# Substitutions in an antibody Fv against a DjlA-domain protein

The starting design is an antibody Fv modelled against a co-chaperone DjlA N-terminal domain-containing protein from Alphaproteobacteria, possibly just one domain of it.

Target: MISHQDALIYTMVMVSAADNDITDAELSAMARRVRYLPVFAGFDSERLTEVTRDCAARLGEEDGLDNTLILIRDALSKKMRETAYVFACEIVLSDGEISQEELRILELIRHRLDIDRLVGSAIERAMAARYLRPGDV

Starting design: VH: QVQLVQSGAEVKKPGASVKVSCKASGYTFTGSLIHWVRQAPGQGLEWMGRISRGRDDTKYAPRLQDRVTMTRDTSTSTVYMELSSLRSEDTAVYYCARELVYLFDYWGQGTTVTVSS VL: DVVMTQSPLSLPVTLGQPASISCKSSQSLLNDIGINRLNWFQQRPGQSPRRLIYEASYRDSGVPDRFSGSGSGTDFTLKISRVEAEDVGVYYCMQSFEEPLTFGQGTRLEIK

Computed backbone of the complex, before any changes:
Amino acid sequence: MISHQDALIYTMVMVSAADNDITDAELSAMARRVRYLPVFAGFDSERLTEVTRDCAARLGEEDGLDNTLILIRDALSKKMRETAYVFACEIVLSDGEISQEELRILELIRHRLDIDRLVGSAIERAMAARYLRPGDV
Amino acid sequence: QVQLVQSGAEVKKPGASVKVSCKASGYTFTGSLIHWVRQAPGQGLEWMGRISRGRDDTKYAPRLQDRVTMTRDTSTSTVYMELSSLRSEDTAVYYCARELVYLFDYWGQGTTVTVSS
Amino acid sequence: DVVMTQSPLSLPVTLGQPASISCKSSQSLLNDIGINRLNWFQQRPGQSPRRLIYEASYRDSGVPDRFSGSGSGTDFTLKISRVEAEDVGVYYCMQSFEEPLTFGQGTRLEIK
């Protein structure tokens, strides 16, 4: 069993690494969320690298994506699953162009975490508004 | 049981091309890179480049970039390394290796390429 | 390109004795989040390389605890506390800080 904080980190790793390896910039952004967001209160920030590597090792094994999603789901309350989806959408939208693999991972997360369709759509719209680009005004 | 299985040994003449395959099995996550590393007889390891499994993201060693091409076939989970304009100094064992979140955890068995007249 | 320099290049060791291999980089391998992008590989005769150590000091799964890595920035060390017959082979450091990835020249470990 993983903690709810580890599960949120697993969600961010899964999305960040969906179609390429995680960059140091992506790890830095994750570290900022862990440092500042209330859901991570009490998390030992020195563990971030360890949790990230543990997630990568699980993802790289047979059935790793499915087994990792089960671990995340079982560790998160219904409200925290919505928090996880917010992080997933933010990561995908903050990187610019959205790949097919990122869209596929978002769909898997929404489905496997039992995110209500209307709630998921509201999160997606809110994050799109947050990351509105200057050319789209 | 994650495995990287490479194609068999090749004998080539100078000026020809060689295409080595690396089939990744035992995992489905597409977020990894496949690196190519070669080792001439009795010599150390030389990085040739890498290719993403999940998107068009390829990088080649500057010394080889005019002669090396890496491609992927996502339907078969296979990556390819092609080296053109072969020279005798290209005689080496060619390895593929997986990187997932900075973890270089699995290596192929190696493919011997011999370039001789 | 980052130049990786290993010493010694040849290391004859008596069974049961310690061994130490140095790796120096031409620039710091410590990234902005405090991780050293330095790896150690073992290549036994006739085999593919096998990773021993990642991020300078973390042992890979299945690697015996007699192997340890240390160092930071530009200076790194691989130690074997008690050399066994199965440790014969060539040891490489590799930086993964920036592309192109580069290896040290290798250290051949042999039993005296």

Numbering is sequential along each chain; binder residues carry VH or VL, and all others are the target's. The VH loops surround the acidic loop from D19 to T23 and touch neighbouring helices, while VL forms salt bridges with D24 and R53. All structures and outcomes here are computed predictions, not measurements. Each design is compared with its parent sequence, the best one so far.

## VH R55H

What happens with histidine here in CDR-H2? The predicted effect is strongly negative. The arginine lies against D19 and N20, forming a salt bridge with D19, whereas the variant cannot be placed reliably. Shorter and mostly neutral, histidine probably cannot maintain that pairing.

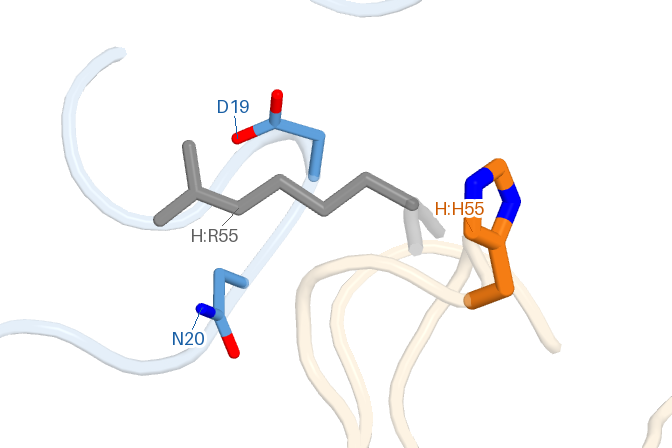
VH R55H overlaid on the parent pose near D19 and N20, with the old side chain gray, the new one orange and target residues blue. Dashes in these pictures mark polar contacts in a single prediction; the text follows the consensus of the predictions, so the two can differ.

## VH G31S

How does serine compare with this CDR-H1 glycine? It ranks far lower. Glycine only grazes the stretch from A17 to D21, and serine leaves the docking uncertain. This spot may require glycine's small size or backbone freedom.

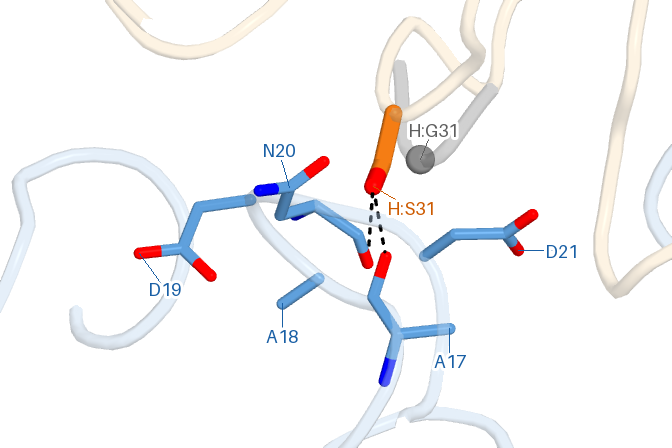
VH G31S beside target residues A17 to D21.

## VH L100Y

What does tyrosine do at this CDR-H3 position? It is predicted to weaken binding greatly. Leucine rests against A56, and no dependable complex emerges with tyrosine. The ring may be too bulky to sit against that helix.

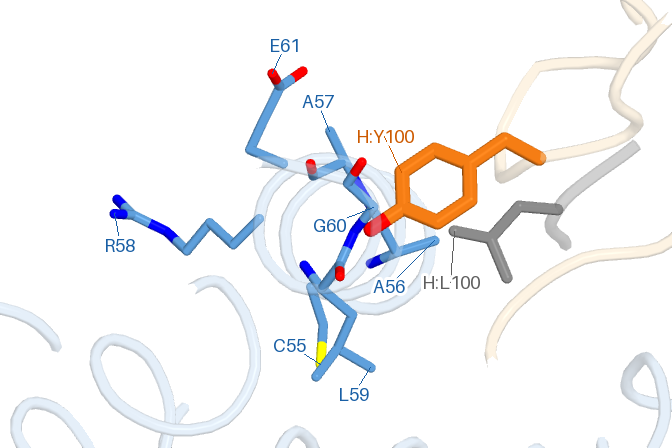
VH L100Y overlaid on the parent pose, with target residues C55 to E61.

## VH F29P + VH G31R

How do proline and arginine fare together in CDR-H1? They bring a large predicted loss. In the parent sequence, phenylalanine contacts A17, A18 and L59, while glycine skims the target; the variant's placement is unclear. Lost hydrophobic contact or crowding could be responsible, and this design cannot separate them.

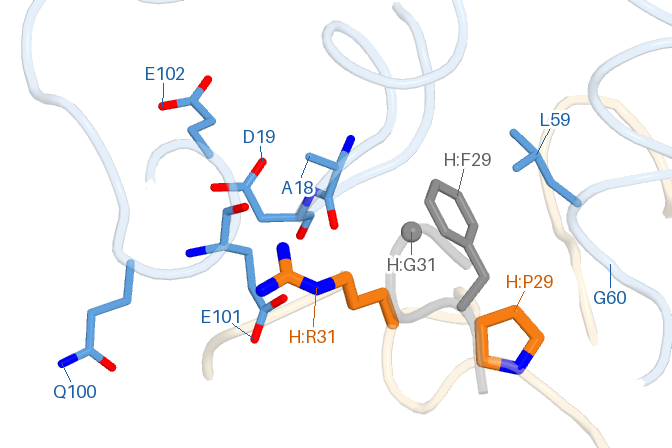
VH F29P + VH G31R overlaid on the parent pose near A18, D19, L59 and E101.

## VH L100R + VL I33K

What follows when two hydrophobic side chains become charged? The design ranks far lower. VH L100 touches A56 and VL I33 touches L27 and S28, but their replacements yield no trustworthy arrangement. Burying charge at either contact could be costly, though neither substitution is isolated.

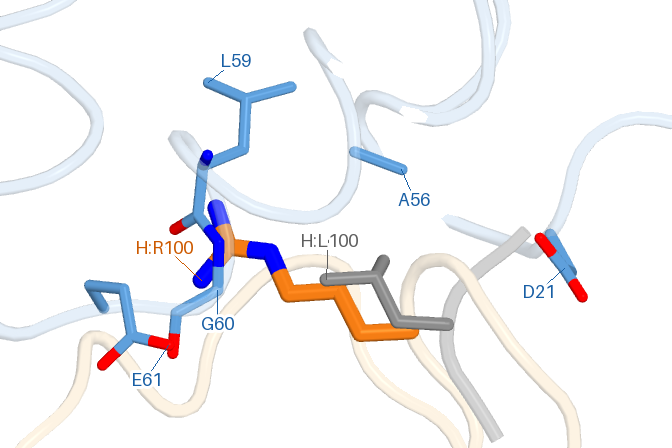
VH L100R overlaid on the parent pose near D21, A56 and L59.

## VH F29Y

What difference does a hydroxyl on this ring make? Predicted binding is essentially unchanged. Tyrosine keeps the contacts with A17, A18 and L59, reaches M14, and hydrogen-bonds to the backbone of M14, A17 and A18. Meanwhile, VH Y102 loses its backbone hydrogen bond to D21, perhaps offsetting those additions. The parent sequence keeps phenylalanine.

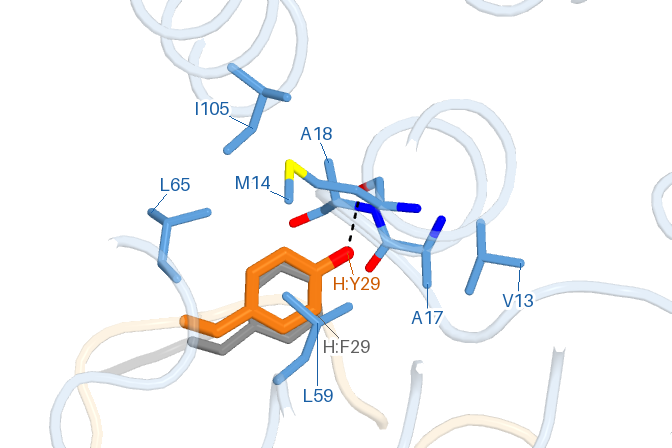
VH F29Y among M14, A17, A18 and L59.

## VH S52G

What comes of removing this CDR-H2 side chain? The substitution is predicted to diminish binding sharply. Serine hydrogen-bonds to the backbone of D19, and with glycine the binding mode is unresolved. That bond plausibly holds the two loops together.

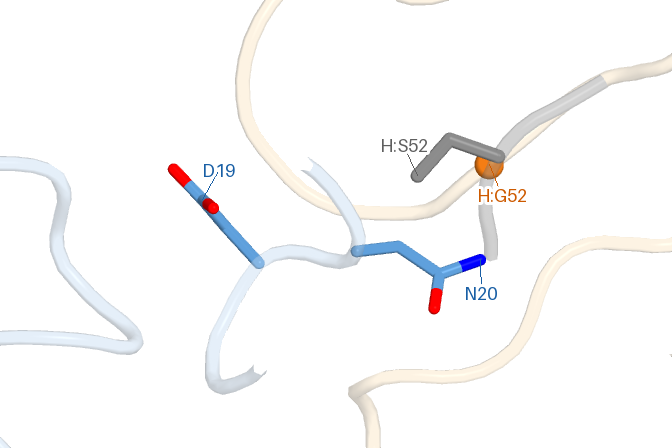
VH S52G next to D19 and N20.

## VL I33Q

How does glutamine fare in CDR-L1? The predicted loss is large. Isoleucine leans on L27 and S28, whereas the glutamine design has no convincing fit. A preference for a hydrophobic partner would explain this and agree with the earlier design containing lysine here.

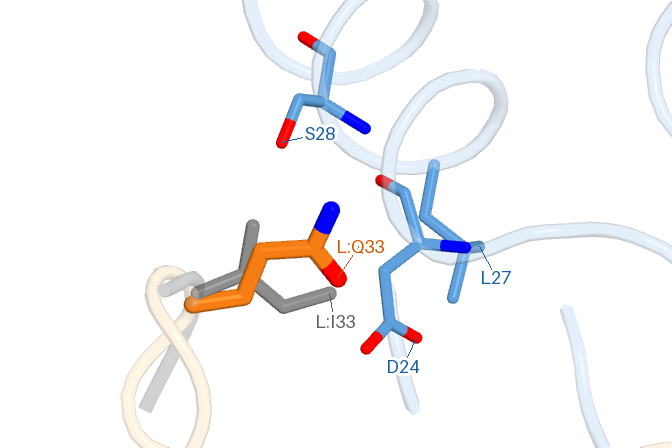
VL I33Q overlaid on the parent pose near D24, L27 and S28.

## VH R98S

What if serine replaces arginine at the base of CDR-H3? The predicted effect is negative, though milder than the preceding losses. Arginine touches G60 and hydrogen-bonds to its backbone. Serine is probably too short to do so, although the variant's geometry is uncertain.

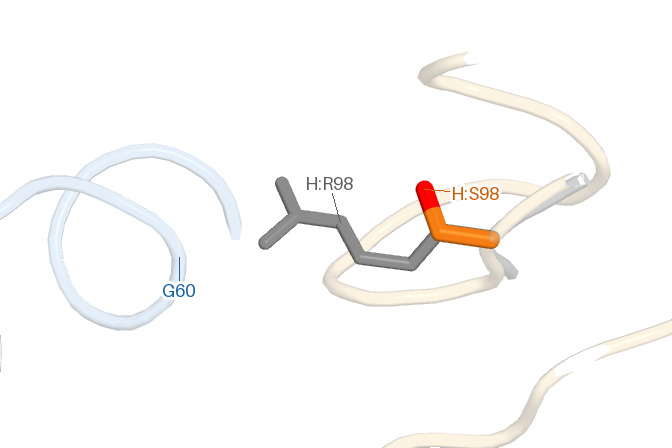
VH R98S overlaid on the parent pose beside G60.

## VH L33F + VH R55N

Where does this pairing of phenylalanine and asparagine rank? It ranks far lower than the parent sequence, still the starting design. There, VH L33 contacts D21 and VH R55 pairs with D19; the variant has no reliable placement. Losing the positive charge may matter, as with VH R55H, but the larger ring could also contribute.

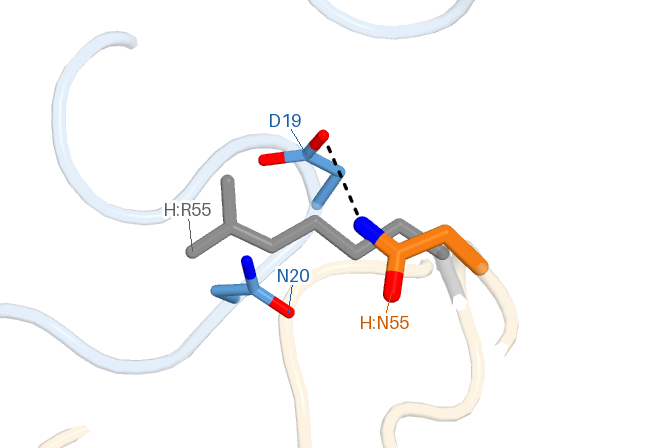
VH R55N beside D19 and N20.

## VH T30P + VH S32G

What do proline and glycine do together in CDR-H1? They are predicted to boost binding greatly, and this design becomes the parent sequence. Threonine's hydrogen bonds to E101 and the A18 backbone give way to proline resting on E101. VH S32 has no consistent contact, whereas VH G32 bonds backbone to backbone with N20, which VH L33 now also touches. The pair may reshape the loop for a closer fit, but neither substitution can take sole credit.

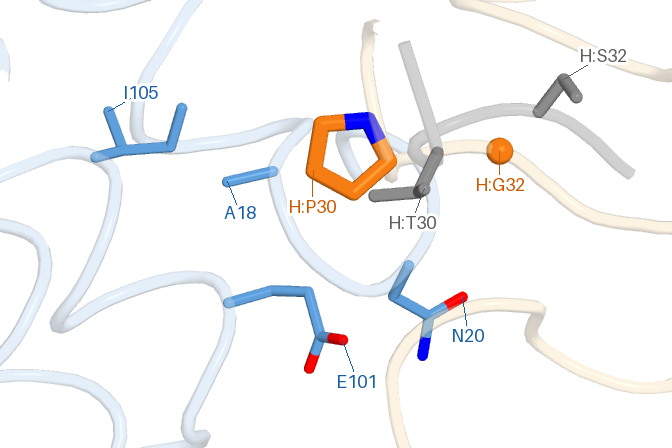
VH T30P + VH S32G with A18, N20, E101 and I105.

## VH Y102R

How does arginine compare with this CDR-H3 tyrosine? It gives a large predicted gain and is carried into the parent sequence. The backbone hydrogen bond to D21 remains, while a salt bridge replaces the hydrogen bond to D24 and packing shifts from L27 to I22 and T23. Elsewhere, VH F29 reaches L65 and VH V101 reaches V13, though VH Y106 loses a hydrogen bond to E61. Positive charge likely suits this acidic patch.

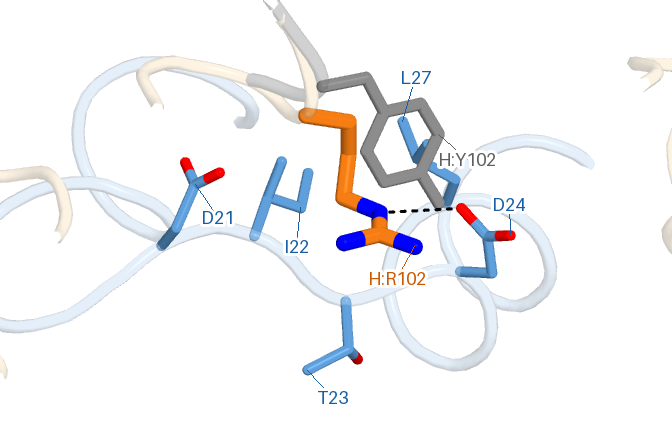
VH Y102R with D21, I22, T23, D24 and L27.

## VH G31L + VH G32T

What happens when both adjacent glycines acquire side chains? The pair is predicted to weaken binding severely. In the parent sequence, backbone hydrogen bonds join VH G31 to A18 and VH G32 to A17 and N20; the variant's docking is unsettled. Side chains probably obstruct this close approach, consistent with the lower rank of designs carrying serine at either position.

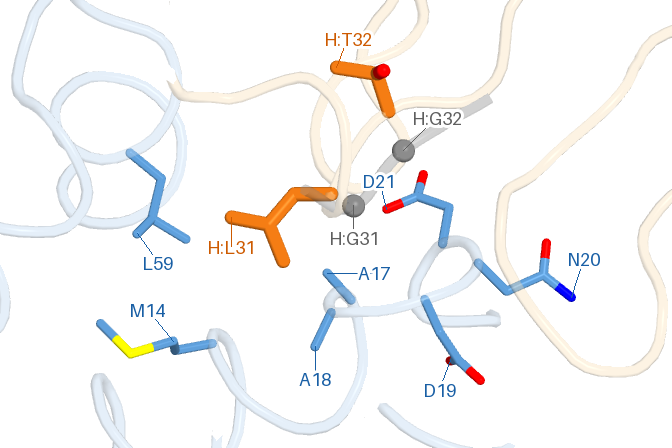
VH G31L + VH G32T overlaid on the parent pose near A17, A18 and N20.

## VH V101W

What is the effect of exchanging valine for tryptophan? The design ranks far lower. Tryptophan retains valine's contacts with V13, I22 and A56 and its backbone hydrogen bond to D21, and adds A17, while VH R102 loses touch with T23. These changes do not explain so large a drop; strain from the bulky ring is one possibility.

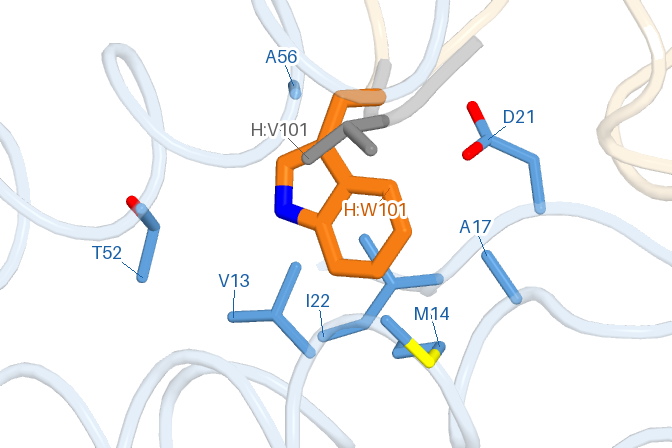
VH V101W among V13, A17, I22 and A56.

## What this target wants

The best design is VH T30P + VH S32G + VH Y102R, which ranks far higher than the start and has a confidently predicted interface.

Final design: VH: QVQLVQSGAEVKKPGASVKVSCKASGYTFPGGLIHWVRQAPGQGLEWMGRISRGRDDTKYAPRLQDRVTMTRDTSTSTVYMELSSLRSEDTAVYYCARELVRLFDYWGQGTTVTVSS VL: DVVMTQSPLSLPVTLGQPASISCKSSQSLLNDIGINRLNWFQQRPGQSPRRLIYEASYRDSGVPDRFSGSGSGTDFTLKISRVEAEDVGVYYCMQSFEEPLTFGQGTRLEIK

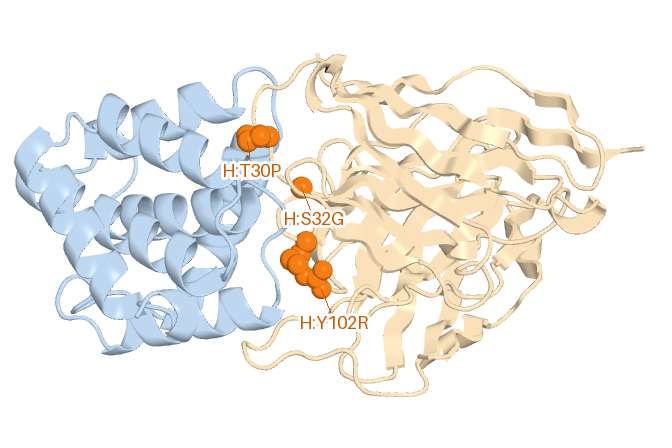
The final complex, with the target pale blue, the binder pale orange and side chains that differ from the start as orange spheres.

The predictions favor a CDR-H1 backbone that hugs A17 to N20, with glycines at VH 31 and 32 following proline at VH 30. Around it, they favor arginine at VH 55 for D19, at VH 102 for D24 and at VH 98 for the G60 backbone, plus serine at VH 52 for the D19 backbone.

Hydrophobic contacts appear best served by moderately sized aliphatic residues at VH 100, VH 101 and VL 33, with either phenylalanine or tyrosine at VH 29. The predictions argue against adding side chains to the paired glycines, putting large rings at VH 100 or 101, making VL 33 polar, or removing the side chains that bond to D19 and G60.